An aspartate on a strand of the target, a DUF4160 domain-containing protein, was the most distinctive residue of this site, because both chains of the starting antibody Fv met there.

Target: MGKLVQIGNIIIRVYANDHLPPHFHIITPDADALVDIATLEILKGKLPRKAEEAALEWAAQNRKLIAAEWNRTNPRFPIA

Starting design: VH: QVQLQESGPGLVKPSETLSLTCTVSGFSVSDDDYHWVRQAPGKGLEWLGVIDYNGITVYNTPFTSRLTISVDTSKNQFSLKLSSVTAADTAVYYCARSNVSSLDHWGQGTLVTVSS VL: EIVLTQSPDFQSVTPKEKVTITCRASQSVEELLHWYQQKPDQSPKLLIKHASLLVSGIPSRFSGSGSGTDFTLTINSLEAEDAATYYCQQDYGGLYTFGQGTKLEIK

Co-folded model of the target and the binder:
Amino acid sequence: MGKLVQIGNIIIRVYANDHLPPHFHIITPDADALVDIATLEILKGKLPRKAEEAALEWAAQNRKLIAAEWNRTNPRFPIA
Amino acid sequence: QVQLQESGPGLVKPSETLSLTCTVSGFSVSDDDYHWVRQAPGKGLEWLGVIDYNGITVYNTPFTSRLTISVDTSKNQFSLKLSSVTAADTAVYYCARSNVSSLDHWGQGTLVTVSS
Amino acid sequence: EIVLTQSPDFQSVTPKEKVTITCRASQSVEELLHWYQQKPDQSPKLLIKHASLLVSGIPSRFSGSGSGTDFTLTINSLEAEDAATYYCQQDYGGLYTFGQGTKLEIK
């Protein structure tokens, strides 16, 4: 629940009852990042280049899945 | 690479203010969240508080009336002030970093003794 | 406040044995549970983040599992250098708490 995908050692997920703006988390062994769902811009954190590229490529192809999981877990702040 | 280094007096008298500074290198202090954690001799880790990348502070409940965490971006430092100290505040004080979650970089720690 | 309770408080262990340390949260922290190692006179070192993700450079004999309220740190073949105190820590909801610690000694 909340976990969207794992690409090798990269976990992409949302958390319940999280803060605005709507975002997801990229989690790697050495770094984490928060990414804006609407823009796919990194809001916080710094990732290794290869991990960033892989995660953002997946996210670009899966925006509806990410938005749906955010809406399910963060119903106070829904994405249209 | 990130390095954190605590500095400040090792001895503080009861009722006075404990003041420490953490110097950060390898990252800008305005890019991540910075924490103070302490450990009394022979005891476990106790989280004191955080200043986030926007300058917002959150303090552990027992410390809300005595603790101030602040940042000086021009020196790439953040600071702790703990007022009205007693012997119970004797501990090793660590500064630490998080970028989103978990404390992935720690300073070496500095012992502060509260004694008459 | 979310209280983390570790078990055991102390364990004396023979090298090469499997060691299991547990951490129980007073309410769900999802997977926002992290494990640290602290050797005598040293700073804590992050071992495992997000319940199960091993930090780079940490030996593969360390692993973590769990979600919600019940979490486990496992050392699959204890080495002498693993003698340390281990802490769990949560950051769910923005207030950080640590477990009380588990001290491992070598027999």

The structures and outcomes here were all computed, with no measured affinity behind them. Numbering is sequential along each chain, and binder residues are labelled VH or VL.

That aspartate, target D32, contacted VL K49, VL H50, VH N99 and VH V100. Elsewhere, VH D33 paired with target K44, and VL E30 and E31 paired with target R13. The starting sequence served as the first working design.

VL H50F ranked far lower. The CDR-L2 histidine had hydrogen-bonded to target Y15 and D32 while resting against I27, and the variant could not be placed reliably on the target. Phenylalanine keeps a ring but lacks the nitrogens, which suggests that the hydrogen bonds mattered.

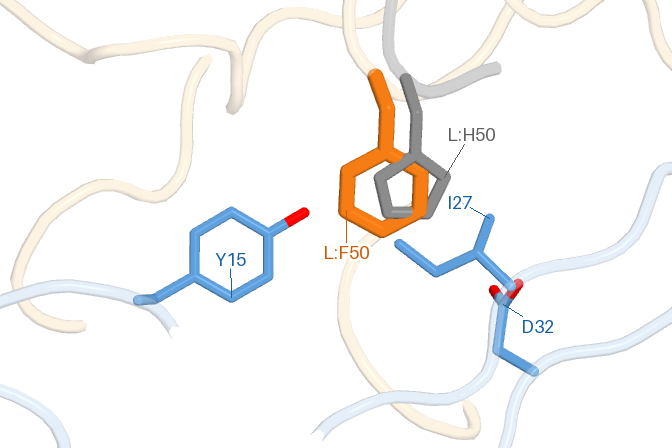
VL H50F, with the old side chain gray, the new one orange, and target Y15, I27 and D32 blue. Throughout, dashed lines are the polar contacts of just the one model drawn; a bond that most other predictions lack is treated as absent in the text.

VH V100A + VL Y92H ranked about level with the working design and was not kept. The alanine met target D32, A33 and L34 as the valine had, and the histidine, like the tyrosine, only grazed target A16. VL E30 lost its salt bridge to target R13, while VH N99 and VL H50 gained some packing.

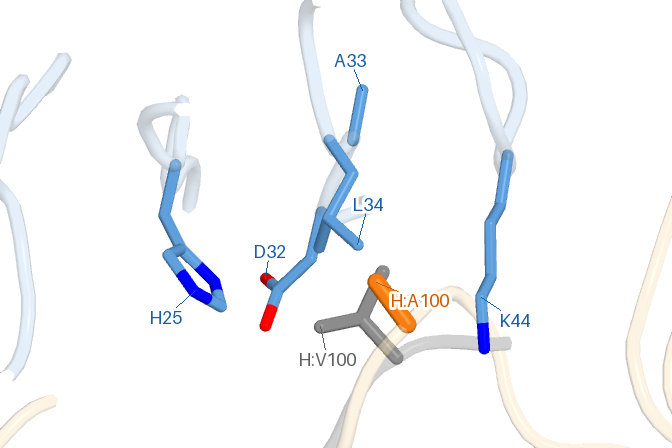
VH V100A beside target H25, D32, A33, L34 and K44.

VH N99W made binding far less likely, by the model. This CDR-H3 asparagine had hydrogen-bonded to the backbone of target D32 and, through its own backbone, to target K44. No dependable binding mode emerged with tryptophan, which was probably too bulky for the spot.

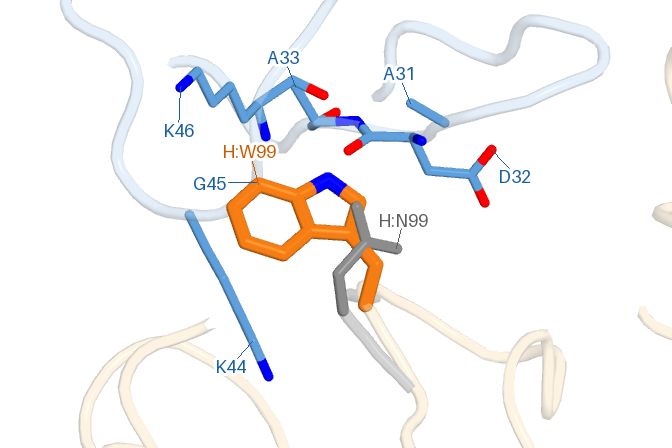
VH N99W, laid onto the earlier design's pose, with target A31, D32, A33, K44, G45 and K46.

With VH Y53R, the design ranked far lower. The CDR-H2 tyrosine had lain against target K44, and the variant's position was uncertain. Arginine would put a positive charge beside that lysine, so repulsion is a plausible cause.

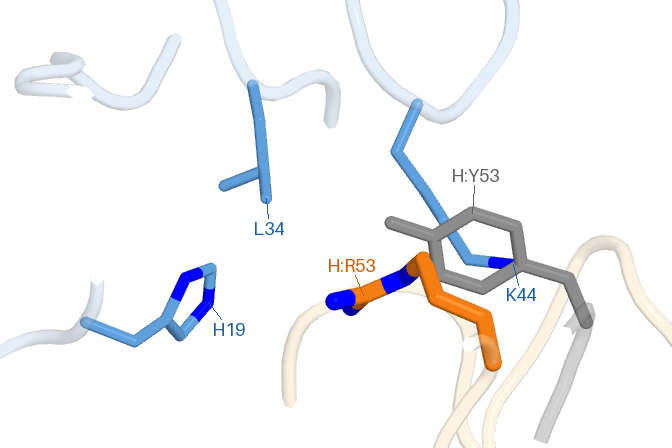
VH Y53R near target H19, L34 and K44.

VL K49H fell far down the ranking. Although a framework residue, the lysine had formed a salt bridge with target D32, hydrogen-bonded to the T28 backbone and leaned on P29. Histidine is shorter and mostly neutral, which may be why no convincing complex was predicted.

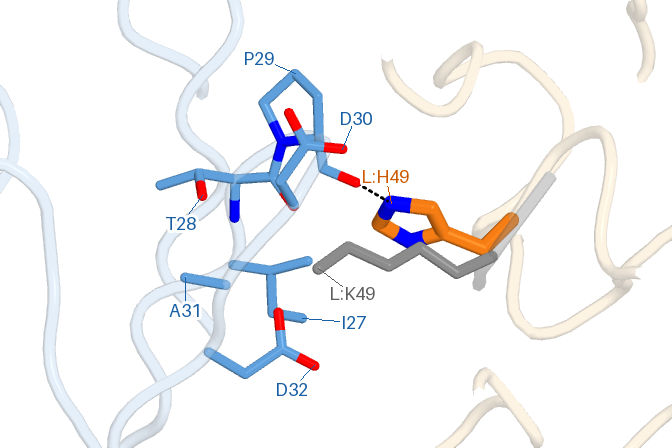
VL K49H alongside target I27 through D32.

VH N99Q ranked higher and became the working design. In place of the asparagine's bonds to target D32 and K44, glutamine sat against target A31 and hydrogen-bonded to the K46 backbone. The extra methylene apparently gave the same amide group a more useful reach.

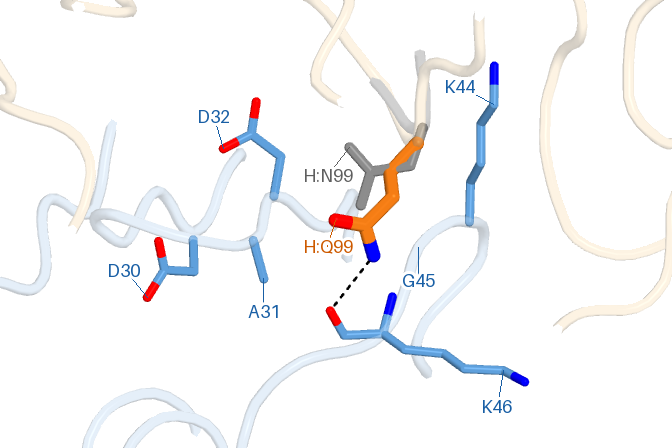
VH N99Q among target D30, A31, D32, K44, G45 and K46.

VH Q99E was far less likely to bind, by the model, than this new working design. Glutamine's contacts with target A31 and K46 gave way to an unresolved pose. Glutamate has nearly the same shape, but its side chain cannot donate a hydrogen bond, and its charge was probably unwelcome near target D30 and D32.

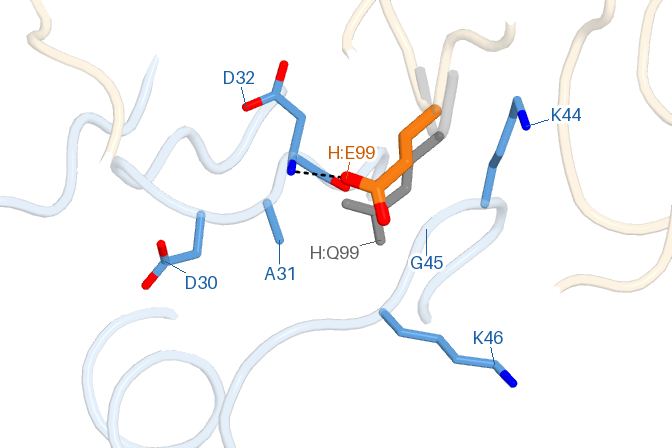
VH Q99E among target D30, A31, D32, K44, G45 and K46.

VL V55I + VL D91S ranked far lower. The valine had only brushed target P29 and D30, and the aspartate had made no lasting target contact, yet the variant could not be positioned with confidence. The contacts did not explain this, and neither edit could be singled out.

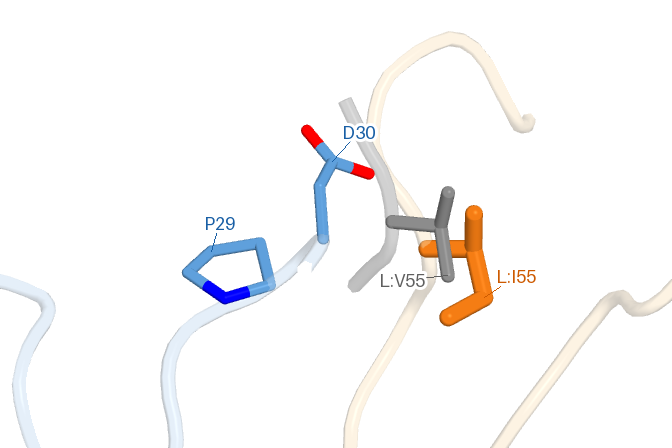
VL V55I next to target P29 and D30.

VL Y92K raised the modelled likelihood of binding and was carried forward. The CDR-L3 tyrosine had skimmed target A16 and N17, whereas lysine hydrogen-bonded to the A16 backbone. VL E31 also gained packing against target R13. Turning a glancing contact into a defined polar one likely helped.

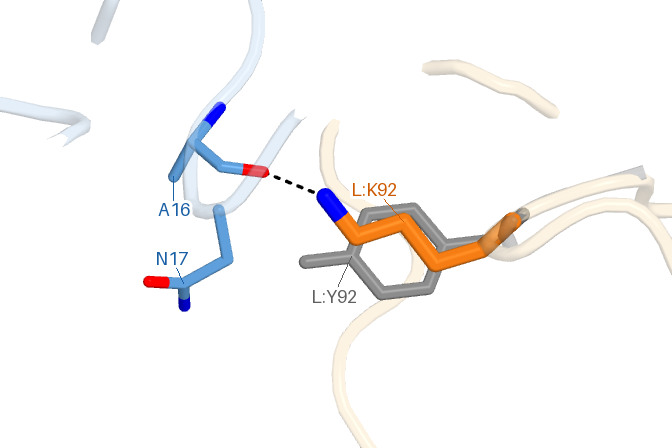
VL Y92K next to target A16 and N17.

VH S28N + VH Y53L ranked higher, and both edits joined the working design. VH position 28 had no persistent target contact before or after. At VH 53, leucine kept the packing against target K44 but gave up a hydrogen bond that the tyrosine was by then making to the target L43 backbone. The ring and hydroxyl thus seemed dispensable, although the gain could not be assigned to either edit.

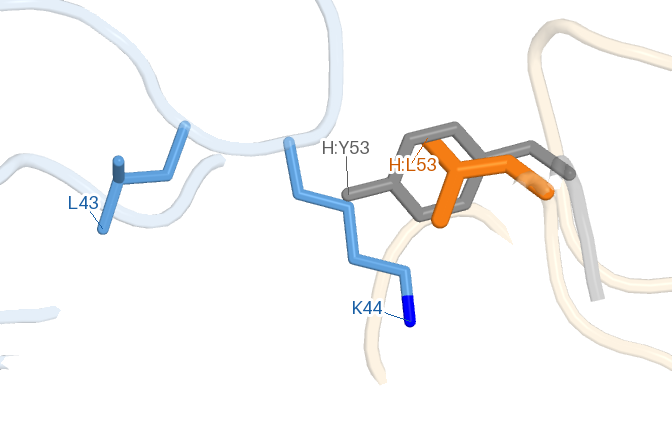
VH Y53L beside target L43 and K44.

VH D33G ranked lower. Glycine removed the salt bridge to target K44, and the binder shifted. VH D31 and VH D32 picked up that lysine, but VH L53 lost its contact with it, and VH Q99 lost the bonds it now made to the backbone of target D32 and K46. The substitute pairing evidently did not make up for the original arrangement.

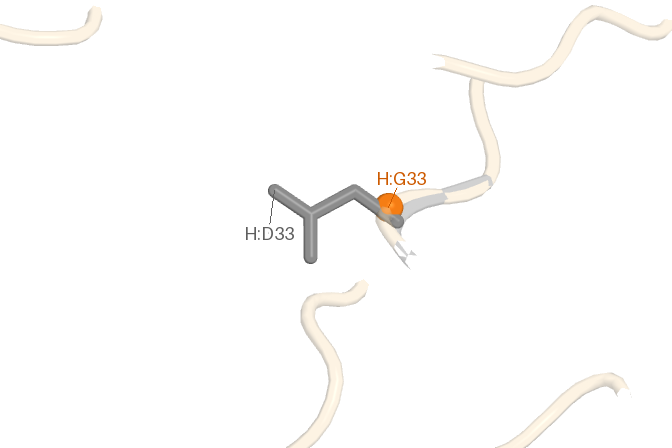
VH D33G, with the old binder laid onto the new pose.

VH S102D left the ranking essentially unchanged and was not adopted. The serine had not consistently touched the target, while aspartate brought a like charge close to target D32. VL K49 also lost its bonds to the backbone of target P29 and A31. These changes looked unfavorable but carried no clear cost.

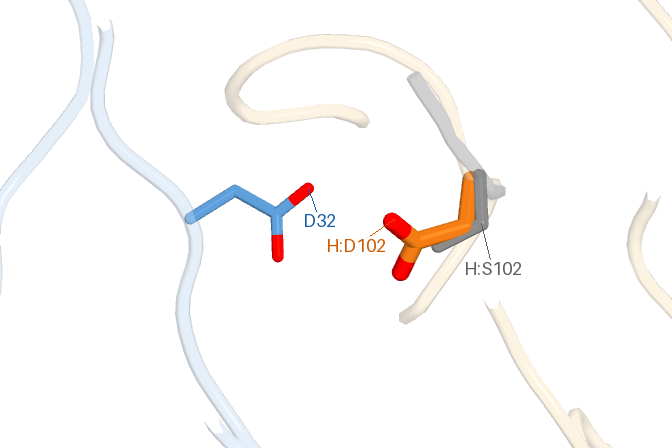
VH S102D near target D32.

VL L32D left the design far less likely to bind, by the model. Both leucine and aspartate lay against target Y15, so the contacts alone did not explain the drop. Presumably a carboxylate paid a price for shedding water against an aromatic ring, where leucine had been comfortable.

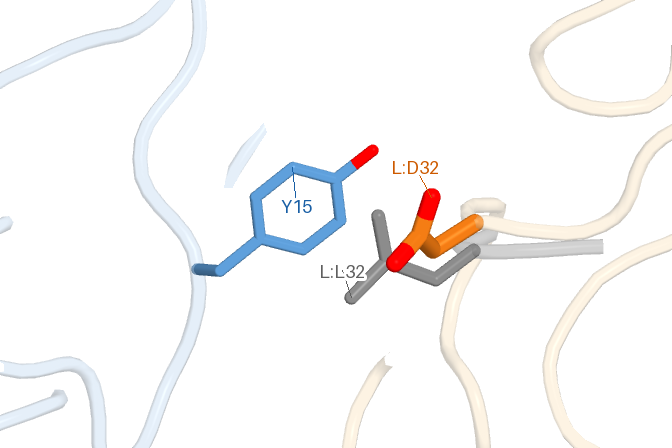
VL L32D against target Y15.

The VL K49I variant ranked far below the working design. Lysine had bonded to the backbone of target T28, P29 and A31 and paired with D32, whereas isoleucine hardly reached target I27 and T28. Bonds from VH Q99 to target D32 and from the VL S56 backbone to target D30 also disappeared. Together with the histidine result, this pointed to a need for a long, positively charged donor.

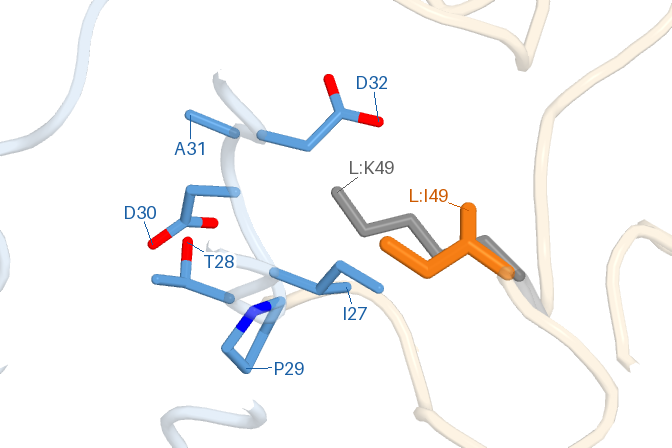
VL K49I alongside target I27 through D32.

VL E31S was about as likely to bind, by the model, and the working design kept its glutamate. The salt bridge to target R13 became a hydrogen bond, and serine also touched target Y15. A neutral polar contact seemed sufficient here.

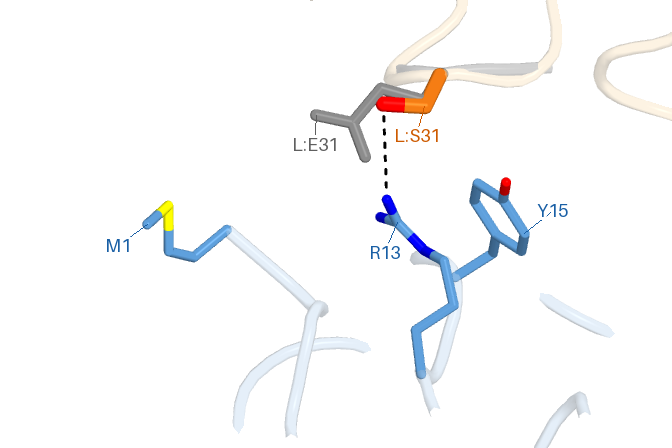
VL E31S with target M1, R13 and Y15.

VH I56R + VL V55I ranked lower. Neither residue at VH 56 held a target contact, and either one at VL 55 just grazed target P29 and D30. VL H50 lost its packing against target Y15, while VH V100 gained some against target K44, leaving no clear explanation. VL V55I had now appeared in two lower-ranked variants, but never alone, so its role stayed uncertain.

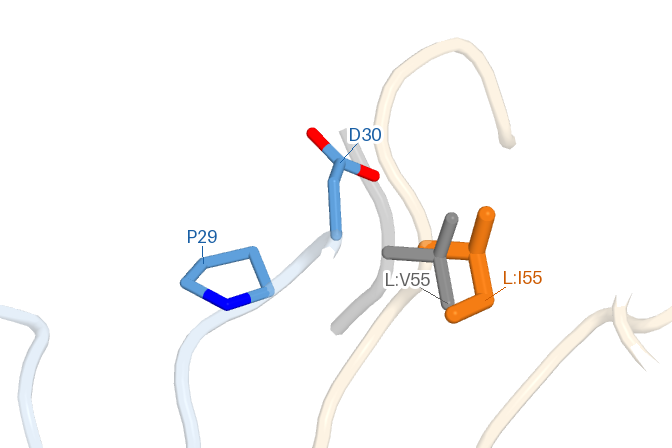
VL V55I beside target P29 and D30.

VH V100Y lowered the predicted likelihood of binding. Valine had rested on target D32, A33 and L34, while tyrosine met target Y15, H25 and L34 and hydrogen-bonded to D18 and H19. The binder moved, however, so that VH D33 and VH L53 let go of target K44 and VH Q99 lost its bond to target D32. Since alanine had been tolerated here in a paired edit, excess bulk was the likely problem.

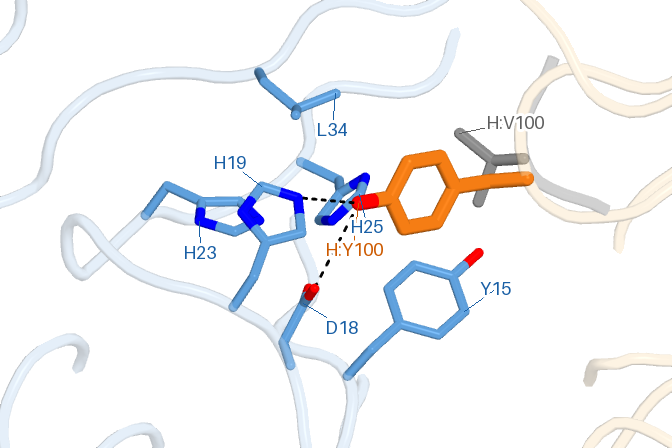
VH V100Y, with the old binder laid onto the new pose, among target Y15, D18, H19, H23, H25 and L34.

VH Q99E, tried on the updated working design, ranked far lower. Glutamine's bonds to the backbone of target D32 and K46 dwindled to faint contacts, and VL K49, H50 and S56 each lost an interaction as well. The agreement across two backgrounds supported a preference for a neutral amide.

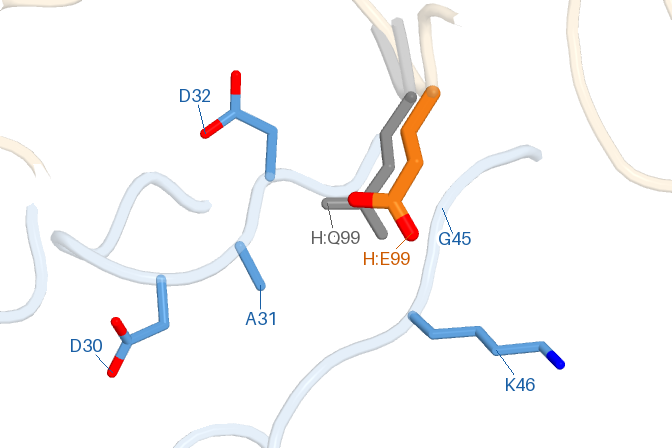
VH Q99E near target D30, A31, D32, G45 and K46.

The best design overall carried VH S28N + VH Y53L + VH N99Q + VL Y92K. It ranked far higher than the start, and its interface was predicted with confidence.

Final design: VH: QVQLQESGPGLVKPSETLSLTCTVSGFNVSDDDYHWVRQAPGKGLEWLGVIDLNGITVYNTPFTSRLTISVDTSKNQFSLKLSSVTAADTAVYYCARSQVSSLDHWGQGTLVTVSS VL: EIVLTQSPDFQSVTPKEKVTITCRASQSVEELLHWYQQKPDQSPKLLIKHASLLVSGIPSRFSGSGSGTDFTLTINSLEAEDAATYYCQQDKGGLYTFGQGTKLEIK

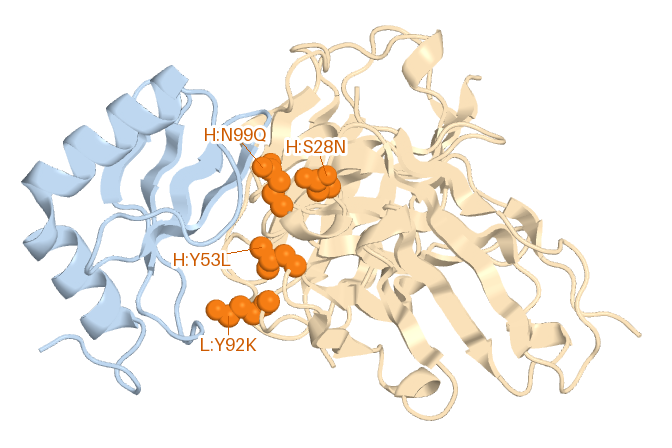
The whole final complex, with the target pale blue, the binder pale orange and the side chains that differ from the start as orange spheres.

The predictions favored a binder that surrounded target D32 and the nearby backbone with hydrogen-bond donors: lysine at VL 49, histidine at VL 50 and glutamine at VH 99. Around these, they favored a small nonpolar residue at VH 100, a hydrophobic one at VL 32 against target Y15, and, for target K44, an aspartate at VH 33 plus an uncharged packing residue at VH 53. Lysine at VL 92 added a useful bond to the target A16 backbone, while VL 31 accepted either glutamate or serine.

The things to avoid, by the model, were large aromatics at VH 99 or 100, negative charge at VH 99 or VL 32, positive charge at VH 53, and any loss of the polar contacts at VL 49, VL 50 or VH 33.